# Reshaping a nanobody against a phage tail assembly chaperone

An aspartate sits one helical turn from an isoleucine and a leucine, placing a negative charge right beside a greasy patch. It marks the site studied here on the target, a phage tail assembly chaperone from Hydrogenophaga sp.

Target sequence: MFNLTPSPTFRAQVPLSVPGSAKPLEVVFVFRHKTRSAMEKWLTRFVSGPSAEVLGEVIEGWELKRDGEAVEYSHTALAELCESYTPAMGEISDAYILEITRAKRKN

Starting nanobody: QVQLQESGGGLVQAGGSLRLSCAVSGIDVDEANMYWYRQAPGKQRELVAIIIGDDLGGYADSAKGRFTISRDNTKNTVYLQMDNLKPEDTAVYYCNAGTRRGSYWGQGTQVTVSS

Computed backbone of the complex, before any changes:
């Protein structure tokens, strides 16, 4: 049912690249919903200075694992991900932007 | 196959204007986050502008007020209008498409601004 008040978060799959792998691994992220004006302000800040800190403002959680065990989302863990996997910041931000600005795709 | 081709670069005097074009094939520009980046000699590549969604644009501080990103979905082309150009705008400008399938880059176009 469509609700005039959006859910505060939404889930999206993020294709994260892994060095040496032919295919990205899909990881579910939980992103914060933003109104159009709030997203414009965030986008301006992110474009001016991309960083894990600014990216983290739109993330509430993820379904990420280390050696089969869940990794609790935290600012520190996000920074570790972005430091360890150079493409990740862009892959996460693209997924967020594409999802919040595009209509839901159906089969 | 996704391909991006930039054009419109060149030599221009300070205070002048240029319009860069990025012709895209293999994907629709309205289904991607479309970016302009630039890289000056000896410097890291930097983000200049993004256009997303229904023509929502974002700009780096160095570009704000002077540059305008736009797109024409019927021509599948993204533009960067650059006004009041300065010598520090001299760089190779790259078009980039961020898509659900991955990221794609053009080959770049040289912009040179003389004093």
């Amino acid at each position: 049912m469509f609700n005039l008040t959006p859910s505060p978060t939404f889930r999206a799959q993020v294709p994260l690249s892994v060095p040496g792998s032919a295919k990205p691994l899909e990881v579910v992220f939980v992103f914060r919903h933003k109104t159009r004006s709030a997203m414009e302000k965030w986008l301006t800040r992110f474009v001016s200075g991309p960083s894990a800190e600014v990216l983290g403002e739109v993330i509430e959680g993820w379904e990420l694992k280390r050696d089969g065990e869940a990794v609790e989302y935290s600012h520190t863990a996000l920074a570790e991900l972005c430091e360890s996997y150079t493409p990740a910041m862009g892959e996460i931000s693209d997924a967020y932007i594409l999802e919040i600005t595009r209509a839901k795709r159906k089969n | 196959q996704v391909q991006l081709q930039e054009s419109g670069g060149g030599l221009v005097q300070a205070g002048g204007s240029l319009r860069l074009s990025c012709a895209v094939s293999g994907i629709d520009v309205d289904e991607a986050n479309m970016y302009w980046y630039r890289q000056a000699p000896g410097k890291q590549r930097e983000l200049v502008a993004i256009i997303i969604g229904d023509d929502l644009g974002g700009y780096a501080d160095s570009a704000k007020g002077r540059f305008t990103i736009s797109r024409d979905n019927t021509k599948n082309t993204v533009y960067l209008q650059m006004d009041n150009l300065k010598p520090e705008d001299t760089a190779v400008y790259y078009c980039n498409a961020g898509t659900r399938r991955g990221s794609y880059w053009g080959q770049g176009t040289q912009v040179t601004v003389s004093s």

Every structure and outcome below is computed, and none is measured in the laboratory. Residues are numbered sequentially along each chain, not by an antibody scheme.

The aspartate is target D94, and the site also takes in a second helical stretch, from target R36 to S48. Each variant is built on the best design so far, the incumbent, and compared with it. Replacements are always in the nanobody.

## 1. D30->N and R100->P

D30 in CDR1 has no stable partner, while R100 in CDR3 lies against target L98 and forms a salt bridge with target E99. The variant ranks lower than the starting design. P100 still meets target L98, and N30 only grazes target R105. The lost charge pair is a likely cause, though the two replacements are not separated.

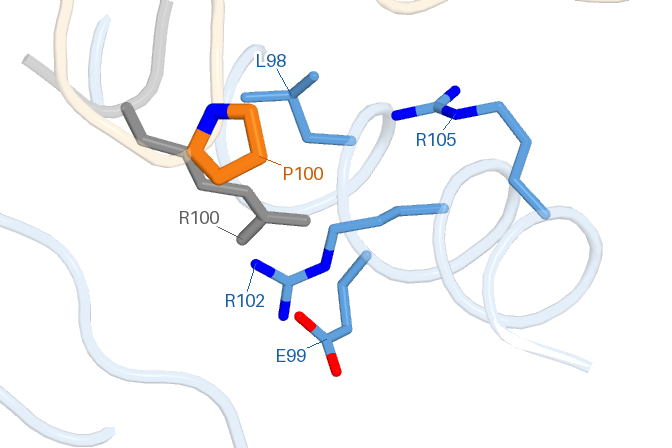
R100->P near target L98, E99, R102 and R105, with the old side chain gray, the new one orange and target residues blue. Throughout, dashed lines are the polar contacts of just the one model drawn; some don't hold up in repeat predictions, and the text doesn't count them.

## 2. D30->Y, I50->Y, Y59->W and G98->V

D30 is free, and I50 in CDR2 rests on target L43 and V47. Y59 skims target V47 and S48, as G98 does target D94 and L98. This combination underperforms in silico. Y50 keeps its partners, V98 makes fuller contact, W59 disengages, and the Y30 backbone bonds to target R102. The pose shifts, however, and binder N33 loses its hydrogen bonds to target D94, which may outweigh the gains.

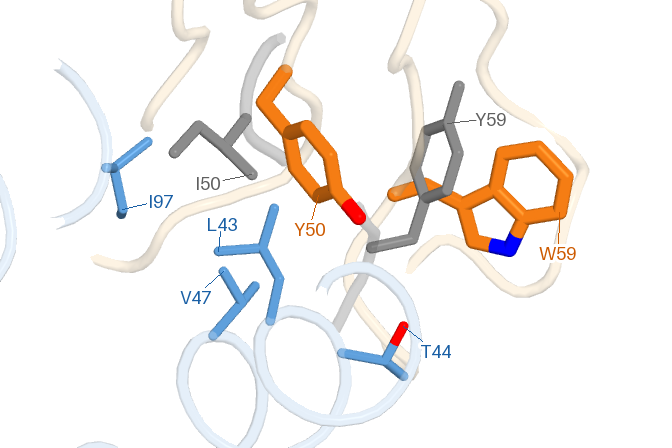
I50->Y and Y59->W beside target L43, T44, V47 and I97.

## 3. I52->F and G98->T

I52 in CDR2 nestles among target M39, L43 and I97, while G98 makes only glancing contact. Predicted affinity decreases sharply. F52 additionally reaches target T101 and T98 meets target D94, but binder N33 loses a hydrogen bond to that aspartate. The added bulk may disturb the fit nearby.

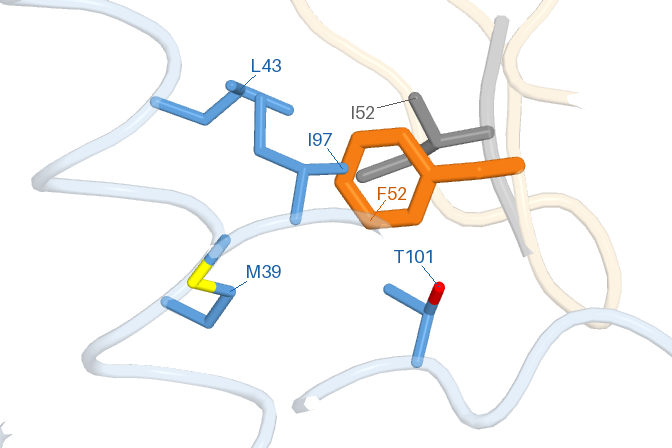
I52->F among target M39, L43, I97 and T101.

## 4. N33->L and G58->A

N33 in CDR1 hydrogen-bonds to the side chain and backbone of target D94 and touches target I97 and L98. G58 in CDR2 just brushes target V47. The variant outperforms the starting design in silico and becomes the incumbent.

L33 gives up the hydrogen bonds but lies against all three residues, and A58 meets target L43 and V47. Both replacements put nonpolar carbon against nonpolar surface, which probably repays the lost bonds, though either could be responsible.

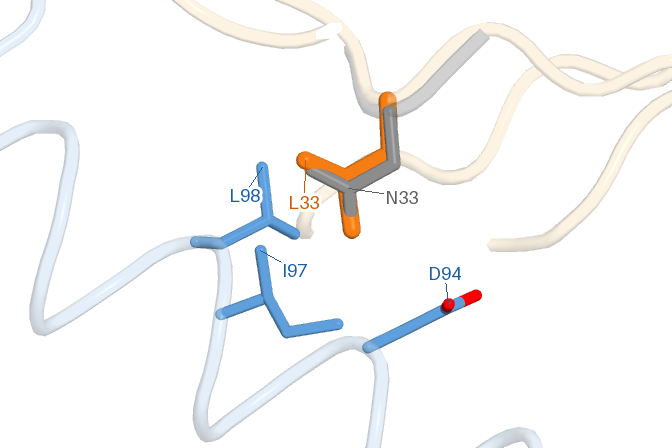
N33->L against target D94, I97 and L98.

## 5. E31->K and I52->N

In the new incumbent, E31 in CDR1 forms a salt bridge with target R105, and I52 touches target I97. The ranking is essentially unchanged, so neither replacement is kept. K31 rests against target K106, N52 hydrogen-bonds to target T101, and the backbone of binder D54 bonds to target R36. These gains may roughly offset the losses.

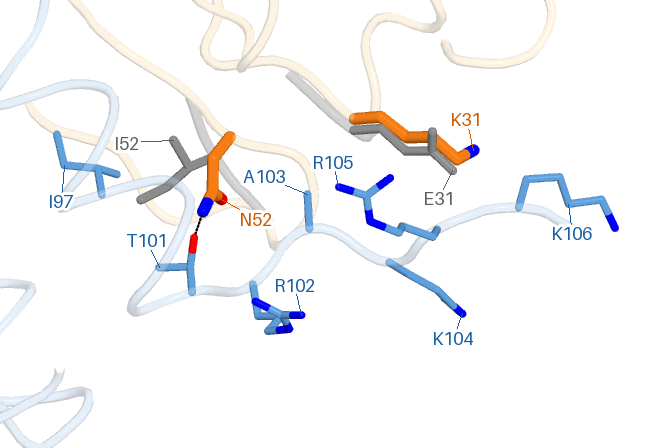
E31->K and I52->N with target I97, T101, R105 and K106.

## 6. L33->G and D54->Y

L33 covers target D94, I97 and L98, whereas D54 in CDR2 has no lasting contact. The pair ranks far lower. G33 scarcely reaches target L98, and Y54 finds no partner. Stripping away the leucine probably leaves the nonpolar patch uncovered, and glycine may also loosen the loop.

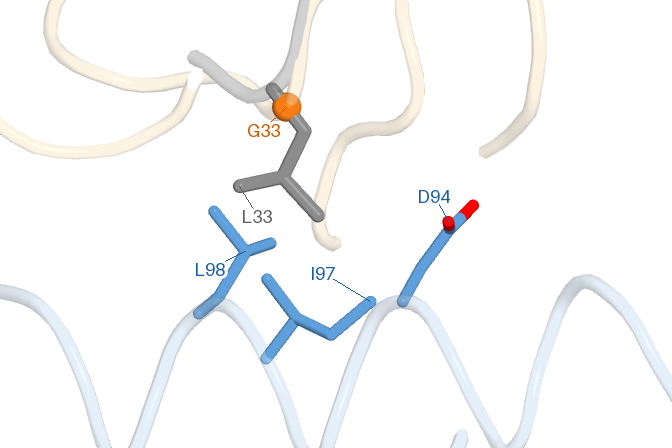
L33->G beside target D94, I97 and L98.

## 7. E31->D, I50->W, L56->V and G98->L

E31 pairs with target R105, I50 touches target L43, and L56 in CDR2 leans on target E40 and L43. G98 sits at the fringe of target D94 and L98. Predicted affinity falls steeply. The nanobody cannot be placed reliably on the target, so no contacts explain the result. Crowding by the larger side chains is only a possibility.

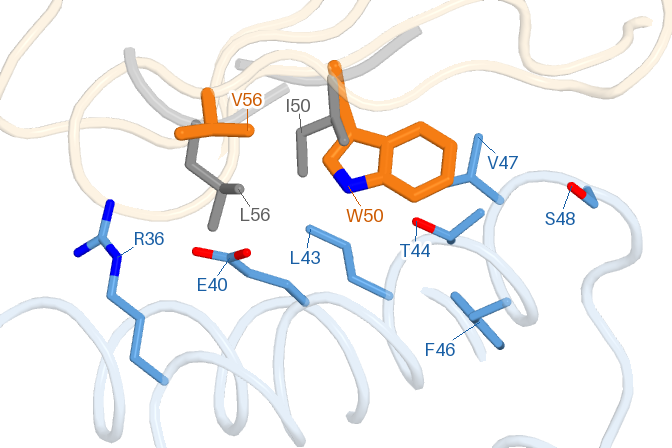
I50->W and L56->V, laid onto the incumbent's pose, near target E40, L43, T44 and V47.

## 8. D30->Y, E31->N, L33->F and Y59->N

The D30 backbone bonds to target R102, E31 pairs with target R105, and L33 covers the patch beside target D94. Y59 lightly touches target V47 and S48. This variant underperforms badly in silico, again with no trustworthy binding arrangement. Three changes in CDR1 may be more than the loop tolerates, but none can be singled out.

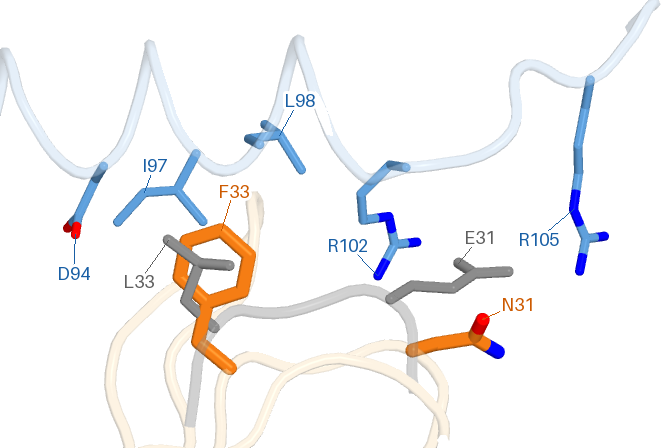
L33->F and E31->N with target D94, I97, L98, R102 and R105.

## 9. I52->M, L56->H, A58->W and G98->D

I52 contacts target I97, L56 and A58 lie along target E40, L43 and V47, and G98 is near target D94. The result ranks far below the incumbent.

In a shifted pose, M52 meets target M39 and T101, H56 meets target R36, and W58 adds a hydrogen bond to target T44. Binder Y35, I50 and D61 all lose contacts, and D98 brings its negative charge close to target D94. The bulky tryptophan may push the nanobody out of position.

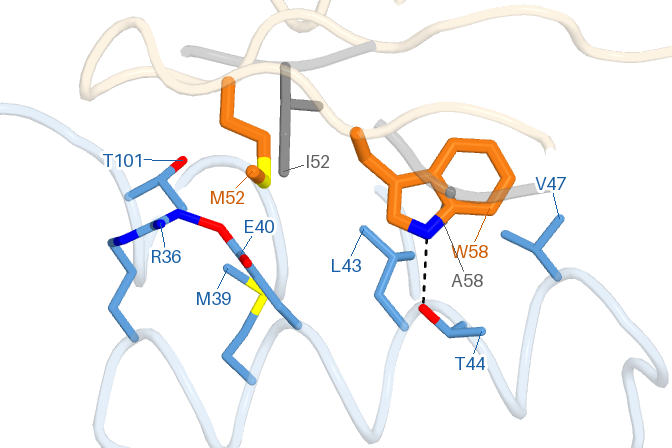
I52->M and A58->W among target M39, L43, T44, V47 and T101.

## 10. Y59->P

Y59 in CDR2 makes only faint contact with target V47 and S48. Predicted affinity decreases. P59 still grazes target V47, but its neighbour A58 comes away from target L43 and V47. Proline restricts the backbone and lacks an amide hydrogen, so it probably distorts the strand that positions the alanine.

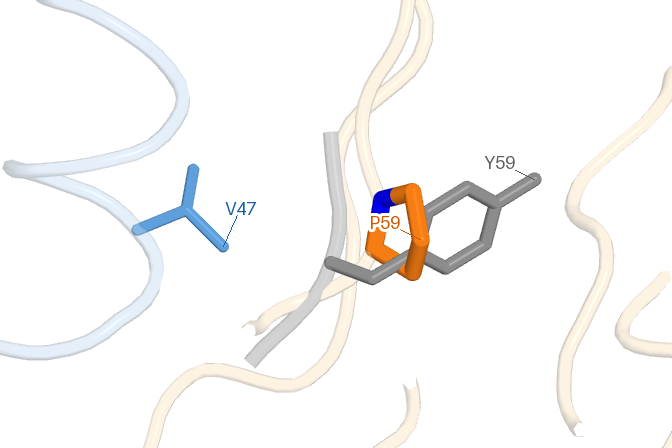
Y59->P next to target V47.

## 11. G53->P

G53 in CDR2 has no consistent contact with the target. The variant ranks higher, and the proline is carried forward.

P53 itself only brushes target A103, and binder I52 loses its hold on target I97. Farther away, binder D28 and E31 gain salt bridges to target K106, and E31 also meets target K104. Proline may fix the loop in a shape that seats the nanobody better, which would make its benefit indirect.

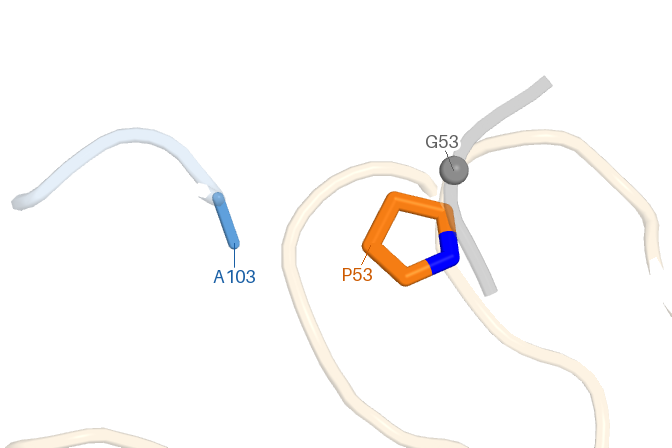
G53->P next to target A103.

## 12. Y35->L, L56->F, Y59->L and G98->D

Y35 hydrogen-bonds to target D94, L56 touches target E40, and Y59 and G98 make marginal contacts. Predicted affinity holds level, and the incumbent stays. L35 loses the hydrogen bond, D98 sits close to the like charge of target D94, and the bridges to target K106 disappear. Meanwhile F56 spans target E40 and L43, and binder I50 and I52 gain nonpolar contacts, which plausibly compensates.

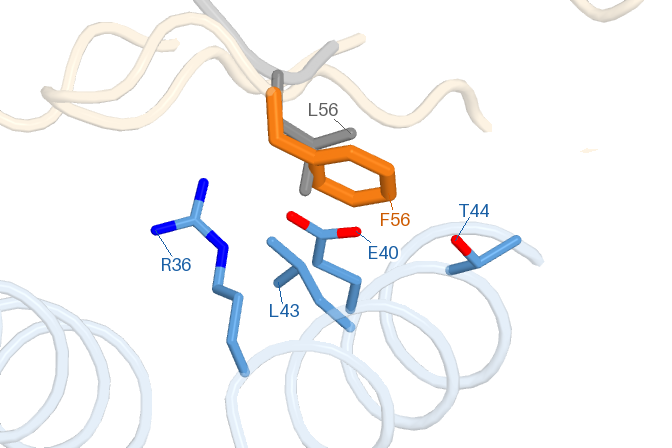
L56->F beside target R36, E40, L43 and T44.

## 13. I52->M, D54->A, Y59->W and R100->D

I52 and Y59 are only loosely engaged, while D54 now forms a salt bridge with target R36, and R100 another with target E99. The variant ranks much lower. Both bridges vanish and the pose moves, although M52 meets target L43 and I97 and W59 meets target T44 and V47. The added nonpolar contact apparently cannot make up for the lost charge pairs.

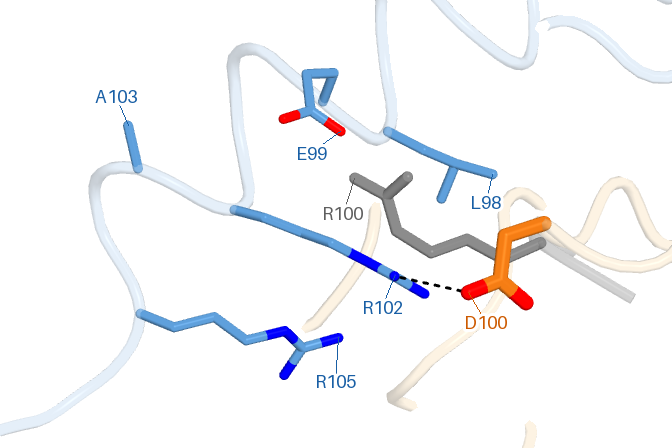
R100->D near target L98, E99, R102 and R105.

## 14. A32->S, D54->G, L56->M and G98->V

A32 in CDR1 has no regular partner, D54 pairs with target R36, L56 touches target E40, and G98 skims target D94 and L98. Predicted affinity increases, and all four replacements enter the incumbent.

M56 stretches across target R36, M39, E40 and L43, the G54 backbone bonds to target R36, and V98 rests on target D94. S32 remains free, while binder I52 and P53 settle closer against the target. Flexible methionine seems well suited to following the helix surface, but the credit belongs to the set.

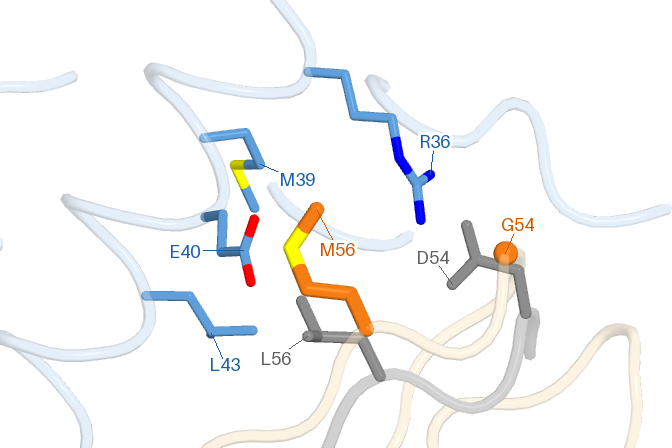
L56->M and D54->G along target R36, M39, E40 and L43.

## 15. L33->E

L33 still lies over target D94, I97 and L98. With glutamate there, the design underperforms by a wide margin in silico. E33 keeps those contacts and even hydrogen-bonds to the backbone of target L98, but its carboxylate approaches target D94. Repulsion and the cost of burying a charge probably overwhelm the new bond.

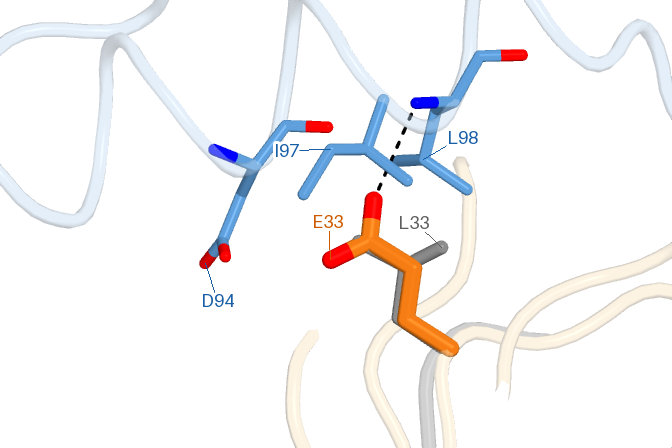
L33->E against target D94, I97 and L98.

## 16. L33->A

The same leucine, spanning target D94, I97 and L98, is trimmed to a methyl group. The ranking drops a long way. A33 hardly reaches target I97 and L98. This lone replacement suggests that being nonpolar is not enough, and that the side chain must also fill the space.

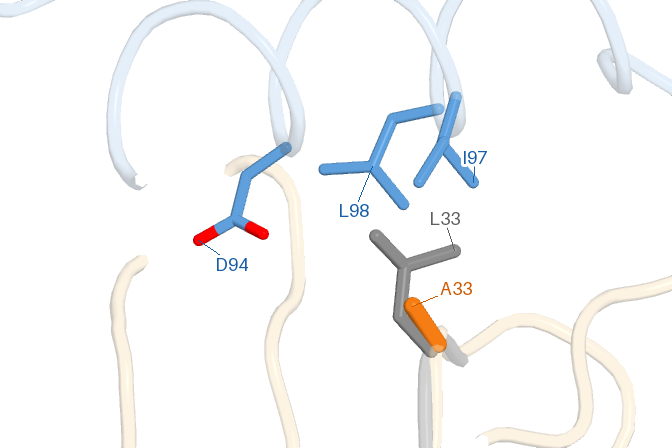
L33->A beside target D94, I97 and L98.

## 17. M56->W and Y59->G

M56 contacts target R36, M39, E40 and L43, and Y59 brushes target V47 and S48. This variant ranks lower. W56 hydrogen-bonds to target E40 and keeps target L43, but covers less of the helix. G59 stays marginal, binder G54 loses its bond to target R36, and binder A58 lifts away. The rigid ring or a slacker backbone could each be the cause.

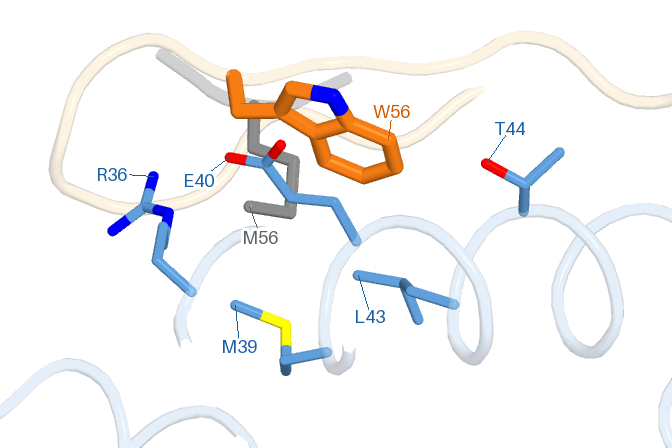
M56->W along target R36, M39, E40, L43 and T44.

## 18. Y35->K, I52->V, G54->A and A58->P

Y35 bonds to target D94, and the G54 backbone to target R36. I52 touches target L43, I97 and T101, and A58 target L43 and V47. Predicted affinity decreases greatly. K35 gains a salt bridge with target D94, but the pose shifts, V52 keeps only slight contact, and A54 and P58 disengage. The new charge pair seemingly cannot replace a well-seated CDR2.

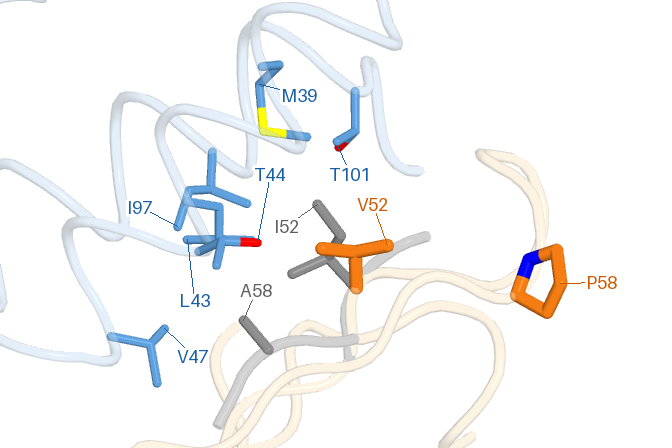
I52->V and A58->P near target L43, V47, I97 and T101.

## The final design and what the target wants

The best design overall is variant 14, which ranks far above the start and has a confidently predicted interface. It carries A32->S, N33->L, G53->P, D54->G, L56->M, G58->A and G98->V.

Final nanobody: QVQLQESGGGLVQAGGSLRLSCAVSGIDVDESLMYWYRQAPGKQRELVAIIIPGDMGAYADSAKGRFTISRDNTKNTVYLQMDNLKPEDTAVYYCNAVTRRGSYWGQGTQVTVSS

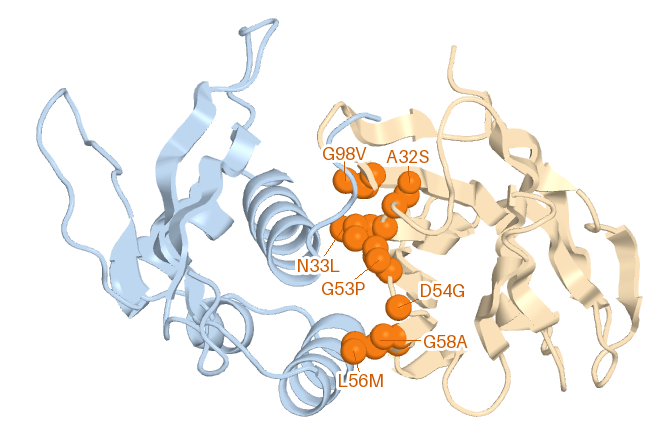
The whole final complex, with the target pale blue, the nanobody pale orange and side chains that differ from the start as orange spheres.

The predictions favor a medium-sized nonpolar side chain at binder position 33, where leucine covers target D94, I97 and L98. They also favor a nonpolar face around target L43 and V47, made of binder L47, I50, I52, a flexible M56 and a small A58. Proline is favored at binder position 53, probably for loop shape.

Polar contacts surround this core in the model. Binder Y35 bonds to target D94, the G54 backbone to target R36, and framework D61 and K64 to target S48. Binder R100 pairs with target E99, and both variants that remove this positive charge rank lower, though neither tests it alone.

The clearest things to avoid in the binder are a tiny or acidic residue at position 33 and proline at 59. Large aromatics at 50, 52 and 58 also appear only in lower-ranking variants, always alongside other replacements. Overall, the predictions favor side chains that fill the available space and leave their neighbours seated.